Target, a thioesterase from Xanthomonadales: MTIRDRRAVHNHLGTVHAIALCAMAELAAGLLAEAGLPAAMRWIPRGMSVEYLAKARGRMRATATFAEPPRVAAEGYTLPVEVVVVDPAGTAVLHARIAMWVSPRPRLGG

Starting binder, a nanobody numbered sequentially along its chain: QVQLVESGGGLVQAGGTLKLSCAASGSISKIFEMAWYRQAPGKQRELVASILKNGSPDYADSVKGRFTISKDNAENTLYLRMNSLKPEDTAVYYCKALLIEGRRASDYWGQGTQVTVSS

Backbone model:
């Protein structure tokens, strides 16, 4: 089973407000979860903590990774996702940790 | 804290190959991502390639297919192999490490190594 362990998301040029940075972080985490979780599992974000590190200017790059390996499980569990947003020069502007609730998909058709 | 020491830069003819190295020491277990950035005269510093702790790489569009980022975990060394070099690749290349320590994220930079590609 191949687990995707990275997702990069870019915004457009210009000064970036804090809400847009948080939206980038959630998007990167969601794309990571969609691509990287086992097919038997579904996910929902349950919370996010955010640290604003520097002024955000220019086209941003958000990178999301799982804090621990995703797994198939019979019960739901919390899977943290780490996200860092960097500006074009490489300065980290935001760090987020997103708590994903990962649980078994219901059976359909079965 | 992390210390980064780059090497491998120099003068090369167009079409040539170079391999850059970046030796990392210090709190290396906290590294979230390592990357190569470059800055040409009169231009803003830009991402060339990055690699996550687990080895997953990413590349700027301008270098895809020509450059390869890699790391040697035993030697704590980041590499950039640059093939099919063009005059447009002329720049100072910087090694960068991004660390996460609890709620803090911190950037660390090397001093840079010059790459000059002549026609």
């Amino acid at each position: 089973m191949t687990i995707r362990d990275r997702r990069a998301v870019h915004n457009h040029l210009g000064t970036v407000h804090a809400i847009a940075l948080c939206a980038m972080a959630e998007l990167a985490a969601g794309l990571l979860a969609e691509a990287g979780l086992p097919a038997a599992m579904r996910w929902i974000p349950r919370g996010m903590s955010v640290e604003y590190l520097a002024k955000a200017r220019g086209r941003m790059r958000a990178t999301a990774t799982f804090a621990e390996p995703p797994r198939v499980a019979a019960e739901g569990y919390t899977l943290p996702v780490e996200v860092v947003v960097v500006d074009p020069a490489g300065t980290a502007v935001l760090h987020a940790r997103i708590a994903m609730w990962v649980s078994p998909r219901p059976r359909l058709g079965g | 804290q992390v210390q980064l020491v780059e090497s491998g830069g120099g003068l090369v003819q167009a079409g040539g190959t170079l391999k850059l190295s970046c030796a990392a020491s210090g709190s290396i277990s906290k590294i979230f991502e390592m990357a190569w950035y470059r800055q040409a005269p009169g231009k803003q510093r830009e991402l060339v390639a990055s690699i996550l702790k687990n080895g997953s790489p990413d590349y700027a569009d301008s270098v895809k297919g020509r450059f390869t980022i890699s790391k040697d975990n035993a030697e704590n060394t980041l590499y950039l192999r640059m093939n099919s070099l063009k005059p447009e690749d002329t720049a100072v290349y910087y090694c960068k490490a991004l660390l996460i320590e609890g709620r803090r994220a911190s950037d660390y930079w090397g001093q840079g190594t010059q790459v000059t590609v002549s026609s």

All structures and binding effects described here are computed predictions, not measurements.

## Trial 1

Q: The binder's Asp107, in CDR3, contacts target Thr91 and hydrogen-bonds to the Ala92 backbone. Is D107Y predicted to strengthen or weaken the complex?

A: It weakens it greatly, leaving no reliably modelled binding arrangement. Tyrosine may be too bulky beside this target loop. The starting design remains the template, the best design so far.

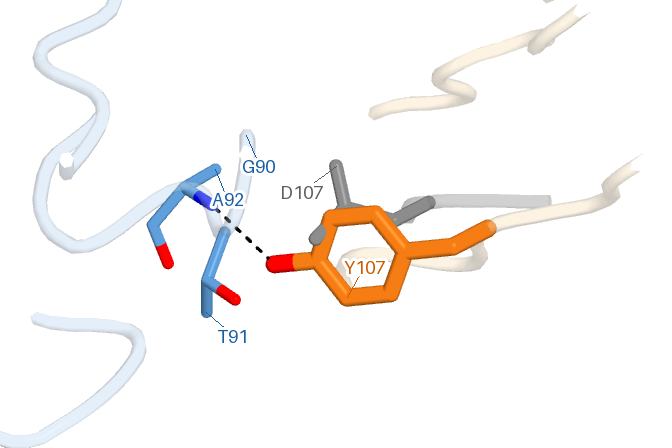
D107Y near target Gly90, Thr91 and Ala92, with the old side chain gray, the new one orange and target residues blue. Only one of the repeated predictions is pictured each time, with dashes for its possible hydrogen bonds; a bond that most other predictions lack is treated as absent in the text.

## Trial 2

Q: The binder's Leu52, in CDR2, rests against target Arg6 and Thr65. If you tried L52T, what would you anticipate?

A: A predicted improvement, making this the template. Thr52 hydrogen-bonds to target Thr2. Binder Glu33 and Ser50 release target Arg6, while Glu33 and Ser56 engage target Arg4. A smaller, polar residue probably suits these polar surroundings.

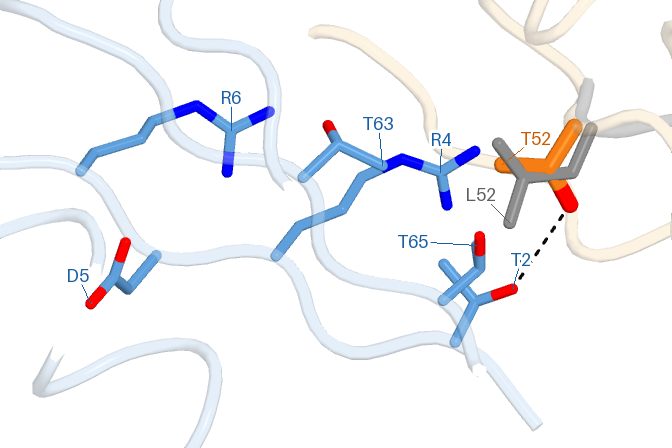
L52T with target Thr2, Arg4, Arg6 and Thr65.

## Trial 3

Q: Binder Asp58 and Arg103 form salt bridges with target Arg6 and Glu51, respectively, and Gly102 grazes target His95. Your call on D58Y+G102N+R103S: keep, cut, or indifferent?

A: Cut; predicted binding worsens. Tyr58 meets target Arg61, Asn102 finds no steady partner, and Ser103 keeps only a backbone hydrogen bond to His95. Losing both charge pairs may be responsible, although binder Arg104 takes over Glu51.

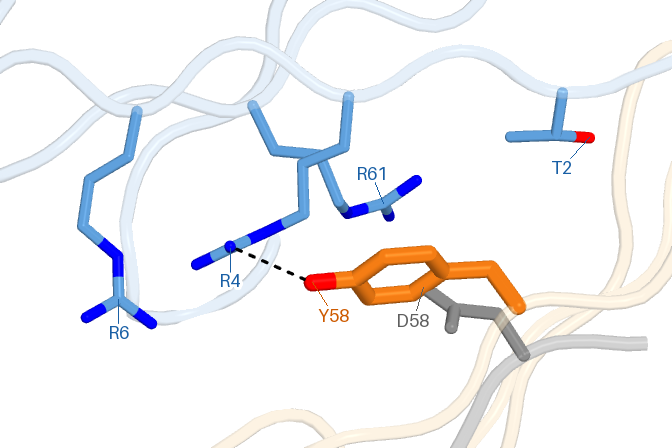
D58Y with target Arg4, Arg6 and Arg61.

## Trial 4

Q: Binder Thr52 hydrogen-bonds to target Thr2, while Ile51 and Gly102 skim target Arg4 and His95. Does I51W+T52Q+G102S cost us anything in binding?

A: Yes, much predicted binding is lost. Gln52 lies against target Thr63, and Trp51 and Ser102 make no lasting contact. Binder Glu33 and Ser56 lose their links to target Arg4, perhaps because the larger side chains reshape CDR2.

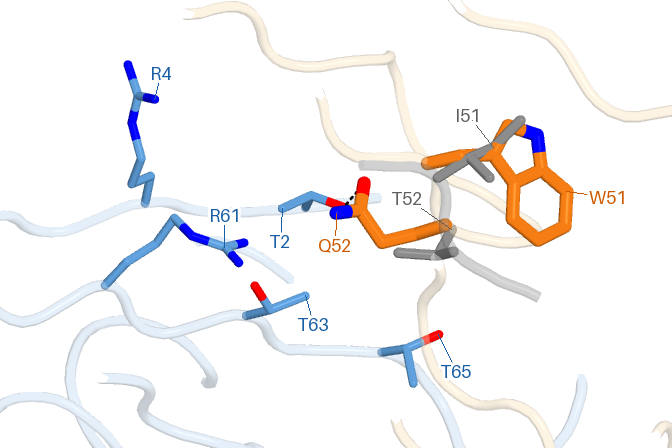
T52Q and I51W near target Thr2, Arg4 and Thr63.

## Trial 5

Q: The binder's Ser50, in CDR2, lightly touches target Arg4 and Arg61. Does S50Q strengthen or weaken the modelled complex?

A: It weakens it, so the template stays. Gln50 hydrogen-bonds to Arg61, but binder Glu33 and Ser56 let go of target Arg4, and Ser56 of Thr2. The new bond apparently does not repay those losses.

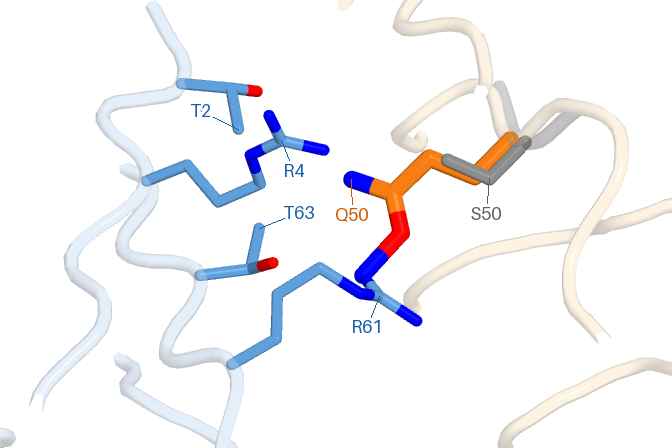
S50Q with target Thr2, Arg4, Arg61 and Thr63.

## Trial 6

Q: Binder Phe32, in CDR1, lies across target Thr63, Thr65 and Val84. Ser50 brushes target Arg4 and Arg61, and the Pro57 backbone hydrogen-bonds to Arg4. What would you expect from F32H+S50Y+P57T?

A: An improvement in predicted binding, and all three swaps join the template. His32 hydrogen-bonds to Thr63 and Thr65, Tyr50 rests on Arg61 and Thr63, and Thr57 has no steady contact.

Binder Glu33 and Thr52 leave target Arg4 and Thr2 for Thr63, and binder Tyr37 bonds to Arg61. A polar ring plausibly suits this threonine-rich strand, though no swap is isolated.

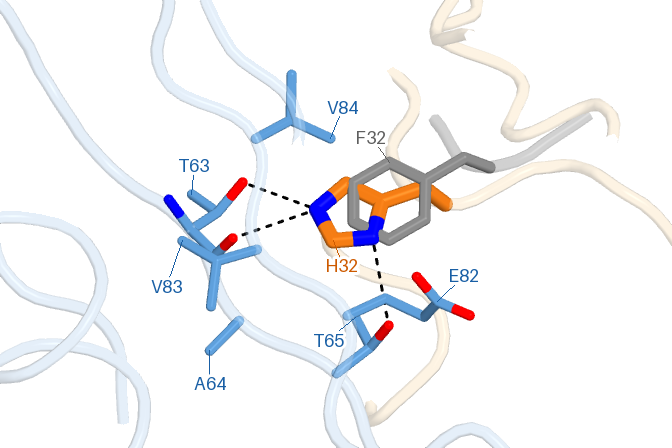
F32H with target Thr63, Ala64, Thr65 and Val84.

## Trial 7

Q: The binder's Asn54, in CDR2, contacts target Thr65 and hydrogen-bonds to the Phe66 backbone. N54G: keep, cut, or indifferent?

A: Indifferent; predicted binding is about flat, and Asn54 stays. Gly54 only grazes Thr65, suggesting that the lost hydrogen bond contributes little overall.

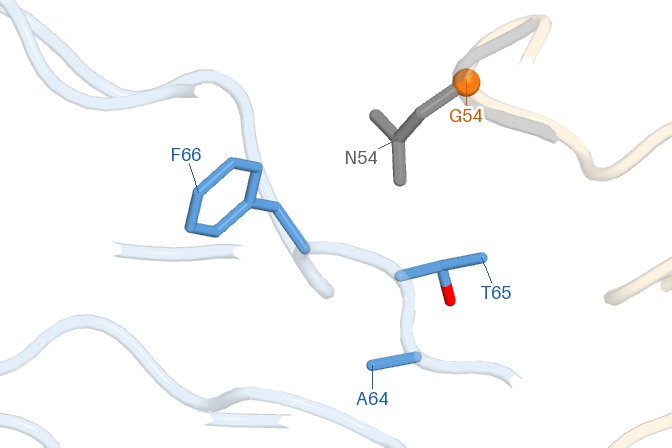
N54G with target Ala64, Thr65 and Phe66.

## Trial 8

Q: In the binder's CDR3, Lys96 and Asp107 hydrogen-bond to the backbone of target Gly90 and Ala92, and Ala105 touches target Val84. Does K96N+A105V+D107A cost us any binding?

A: No, it gains predicted binding and becomes the template. Asn96 and Ala107 make no steady contacts, but Val105 nestles among target Leu53, Val84, Ala92 and His95. Filling this largely hydrophobic patch may outweigh the lost bonds, though the three swaps share the credit.

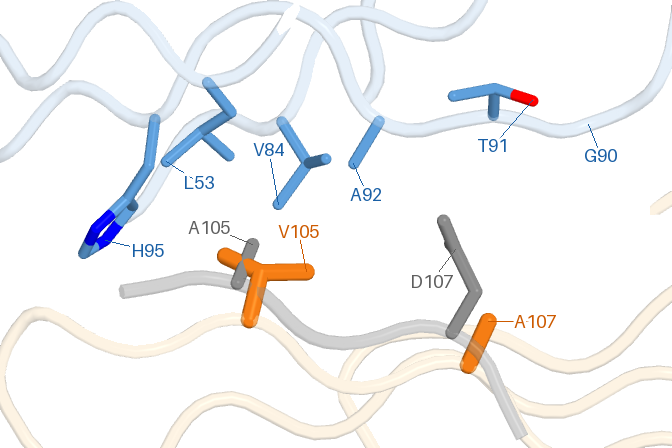
A105V and D107A near target Leu53, Val84, Ala92 and His95.

## Trial 9

Q: Binder Leu98 skims target Val84, Val86 and Gly90, Gly102 skims target His95, and Arg103 pairs with target Glu51. Is L98A+G102K+R103Y expected to strengthen or weaken the complex?

A: It weakens it, and the template stands. Ala98 and Lys102 hold no steady contact, and Tyr103 scarcely reaches Glu51. The missing salt bridge is a plausible cause.

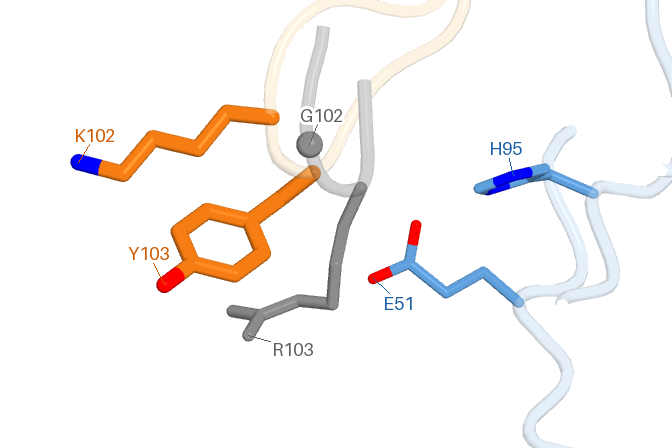
R103Y and G102K near target Glu51 and His95.

## Trial 10

Q: Binder Thr52 touches target Thr63, Asn54 contacts target Leu32, Thr65 and Phe66, and Val105 fills the patch around target Val84. If you tried T52L+N54V+V105Y, what would you anticipate?

A: A steep predicted decline, with no dependable placement on the target. Tyrosine may overfill the patch, but the CDR2 swaps could also be responsible.

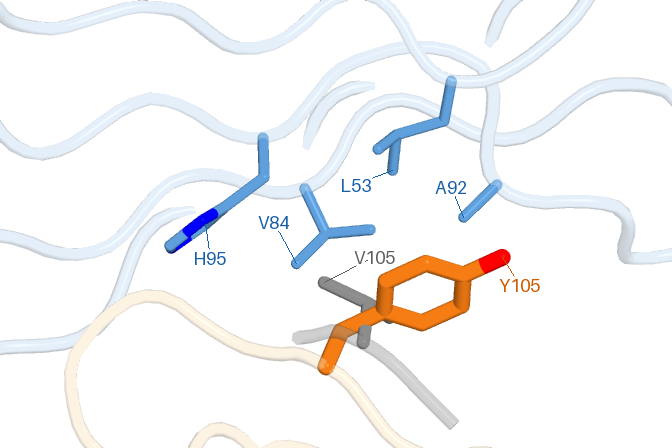
V105Y with target Leu53, Val84, Ala92 and His95.

## Trial 11

Q: Binder His32 hydrogen-bonds to target Thr63 and Thr65, Lys53 to the target Phe66 backbone, and Arg103 pairs with target Glu51. Give me a call on H32F+K53Y+R103T.

A: Cut; predicted binding worsens. Phe32 spreads over both threonines and target Glu82, Val83 and Val84, without hydrogen bonds. Tyr53 just brushes Thr65, and Thr103 touches Glu51 with no salt bridge. The packing seemingly cannot replace these polar interactions.

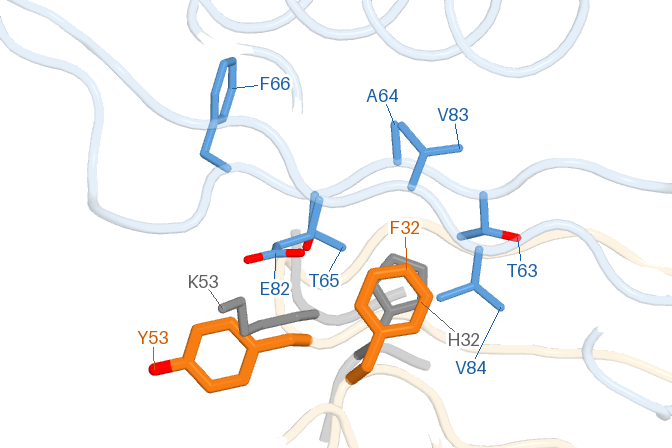
H32F and K53Y near target Thr63, Thr65, Phe66 and Val84.

## Trial 12

Q: Binder Glu33, in CDR1, pairs with target Arg61 and hydrogen-bonds to Thr63. Asn54 bonds to target Phe66, and Gly102 grazes target His95. Does E33M+N54A+G102A cost us anything?

A: Yes, predicted binding falls sharply, and no convincing complex emerges. Since glycine was tolerated at position 54, losing Glu33's charge is the likelier cause, though unproven.

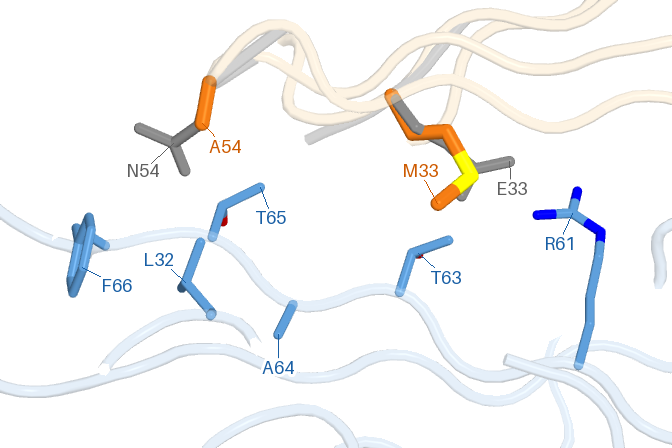
E33M and N54A laid onto the template's pose, near target Arg61, Thr63, Thr65 and Phe66.

## Trial 13

Q: Binder Tyr50 lies against target Arg61 and Thr63. Does Y50F strengthen or weaken the predicted complex?

A: It does neither, and Tyr50 stays. Phe50 makes the same contacts, which suggests that the ring matters more than its hydroxyl.

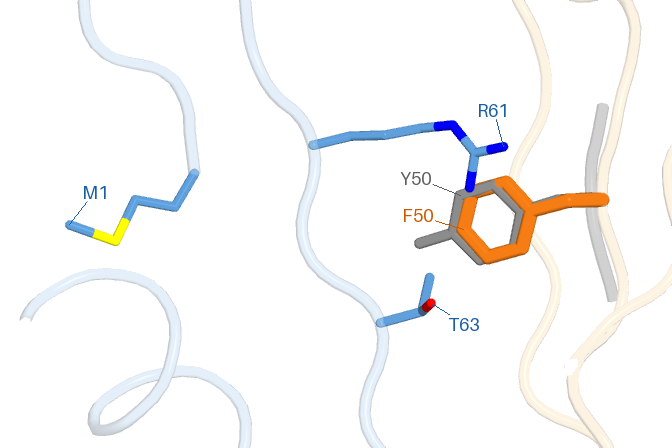
Y50F with target Met1, Arg61 and Thr63.

## Trial 14

Q: Binder His32 bonds to target Thr63 and Thr65, Tyr50 covers target Arg61, and Val105 sits by target Val84. What would you anticipate from H32R+Y50R+V105P?

A: A large predicted decline, with no trustworthy bound structure. Arg50 could repel Arg61, Arg32 may fit poorly on the threonines, and proline could distort CDR3. These possibilities cannot be separated.

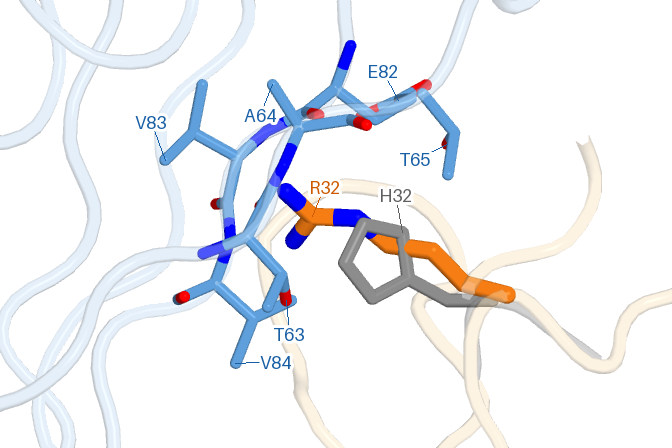
H32R laid onto the template's pose, near target Thr63, Thr65 and Val84.

## Trial 15

Q: Binder Asn54 bonds to target Phe66, Leu98 lightly touches target Val84, and Arg103 pairs with target Glu51. N54D+L98I+R103K: keep, cut, or indifferent?

A: Indifferent; predicted binding barely moves, so the template is unchanged. Asp54 keeps the hydrogen bond, Lys103 keeps the salt bridge, and Ile98 packs against Val84, while binder Val105 loses Val84 and Ala92. These conservative swaps appear to preserve the essential chemistry.

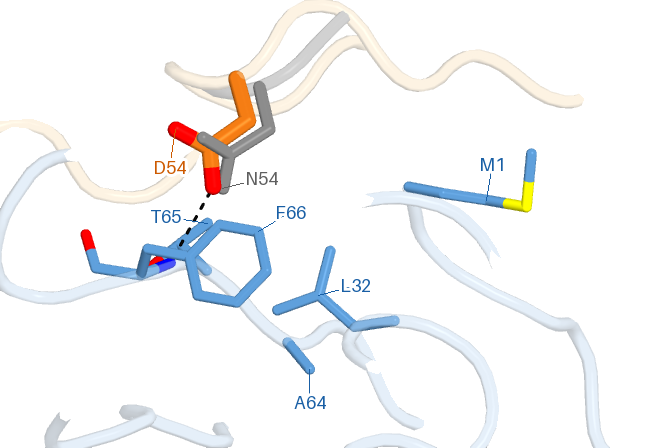
N54D with target Leu32, Thr65 and Phe66.

## Trial 16

Q: Binder Tyr50 rests on target Arg61 and Thr63, Asn54 bonds to target Phe66, and Ile100, in CDR3, lies against target Glu82, Val84 and His95. Does Y50I+N54T+I100S cost us any binding?

A: Yes, the predicted loss is large. Ile50 hardly reaches its partners, Thr54 disengages, and binder His32 and Lys53 each lose a hydrogen bond. Ser100 bonds to Glu82 and His95, but this probably cannot make up for the lost packing.

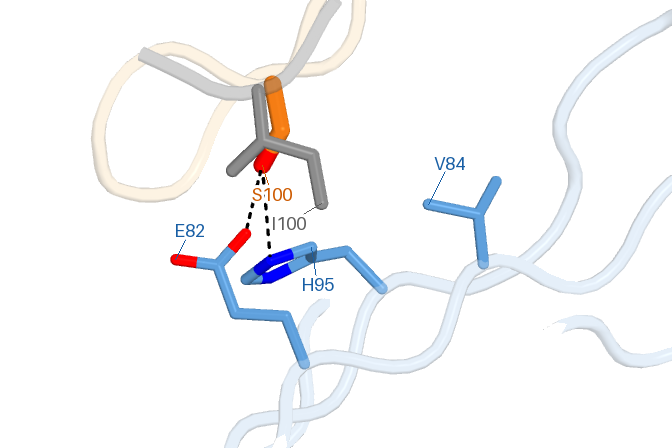
I100S with target Glu82, Val84 and His95.

## Trial 17

Q: Binder Glu33 and Arg103 form salt bridges with target Arg61 and Glu51, and Thr52 touches target Thr63. Should E33F+T52N+R103N strengthen or weaken the modelled complex?

A: It weakens it severely, and the binder finds no credible position. Removing both charged partners is a reasonable explanation, though Asn52 may contribute.

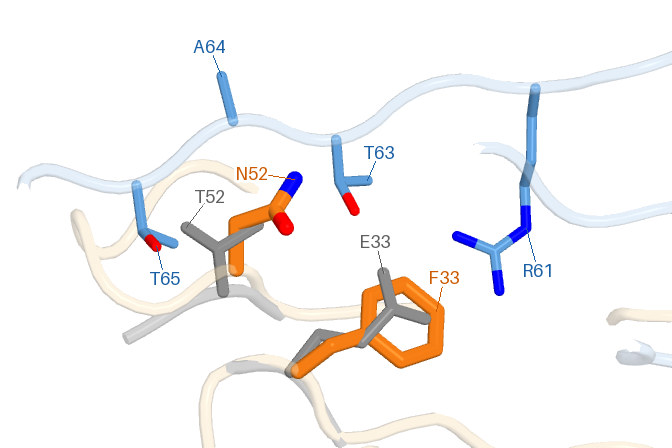
T52N and E33F laid onto the template's pose, near target Arg61, Thr63 and Thr65.

## Trial 18

Q: Binder Glu33 pairs with target Arg61, Lys53 contacts target Thr65 and Phe66, and Ile100 touches target Glu82, Val84 and His95. If you tried E33S+K53I+I100V, what would you expect?

A: A decline in predicted binding. Ser33 merely brushes target Thr63, Ile53 keeps Thr65 but loses the Phe66 hydrogen bond, and Val100 no longer reaches Val84. Each loss may play a part.

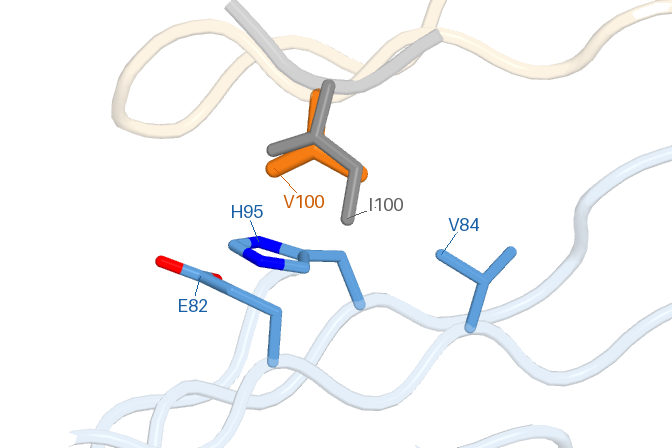
I100V with target Glu82, Val84 and His95.

## What the target wants

The best design is the template from trial 8, carrying F32H+S50Y+L52T+P57T+K96N+A105V+D107A. It is predicted to bind far better than the start, with a confidently modelled interface.

Final binder: QVQLVESGGGLVQAGGTLKLSCAASGSISKIHEMAWYRQAPGKQRELVAYITKNGSTDYADSVKGRFTISKDNAENTLYLRMNSLKPEDTAVYYCNALLIEGRRVSAYWGQGTQVTVSS

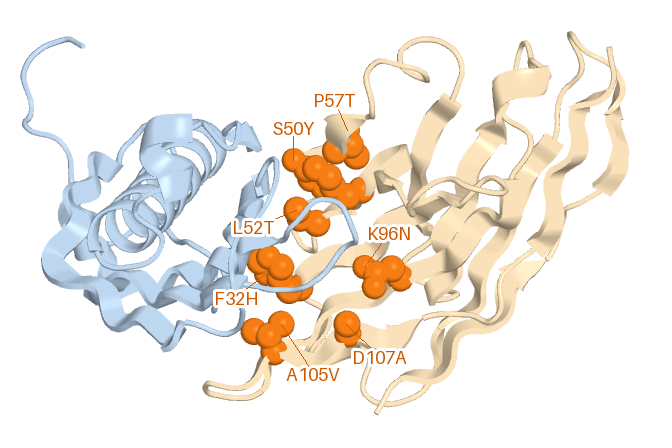
The whole final complex, with the target pale blue, the binder pale orange and side chains that differ from the start as orange spheres.

Along the target strand from Arg61 to Thr65, the predictions favor a hydrogen-bonding histidine at binder position 32, glutamate at 33, an aromatic ring at 50 and a small threonine at 52. Around target Val84 and His95, they favor branched hydrophobic residues, namely binder Ile100 and Val105. Opposite target Glu51, they favor arginine or lysine at binder position 103. Much of this evidence comes from combined swaps, so individual contributions remain inferences.

Binder position 54 accepts glycine or aspartate, while the untested framework residues Tyr37, Arg45 and Leu47 contact target Arg61 or the loop at Ala89. The predictions argue against removing the binder's charges at 33 and 103, shrinking Ile100, enlarging Thr52, or placing bulky tyrosine at 105 or 107.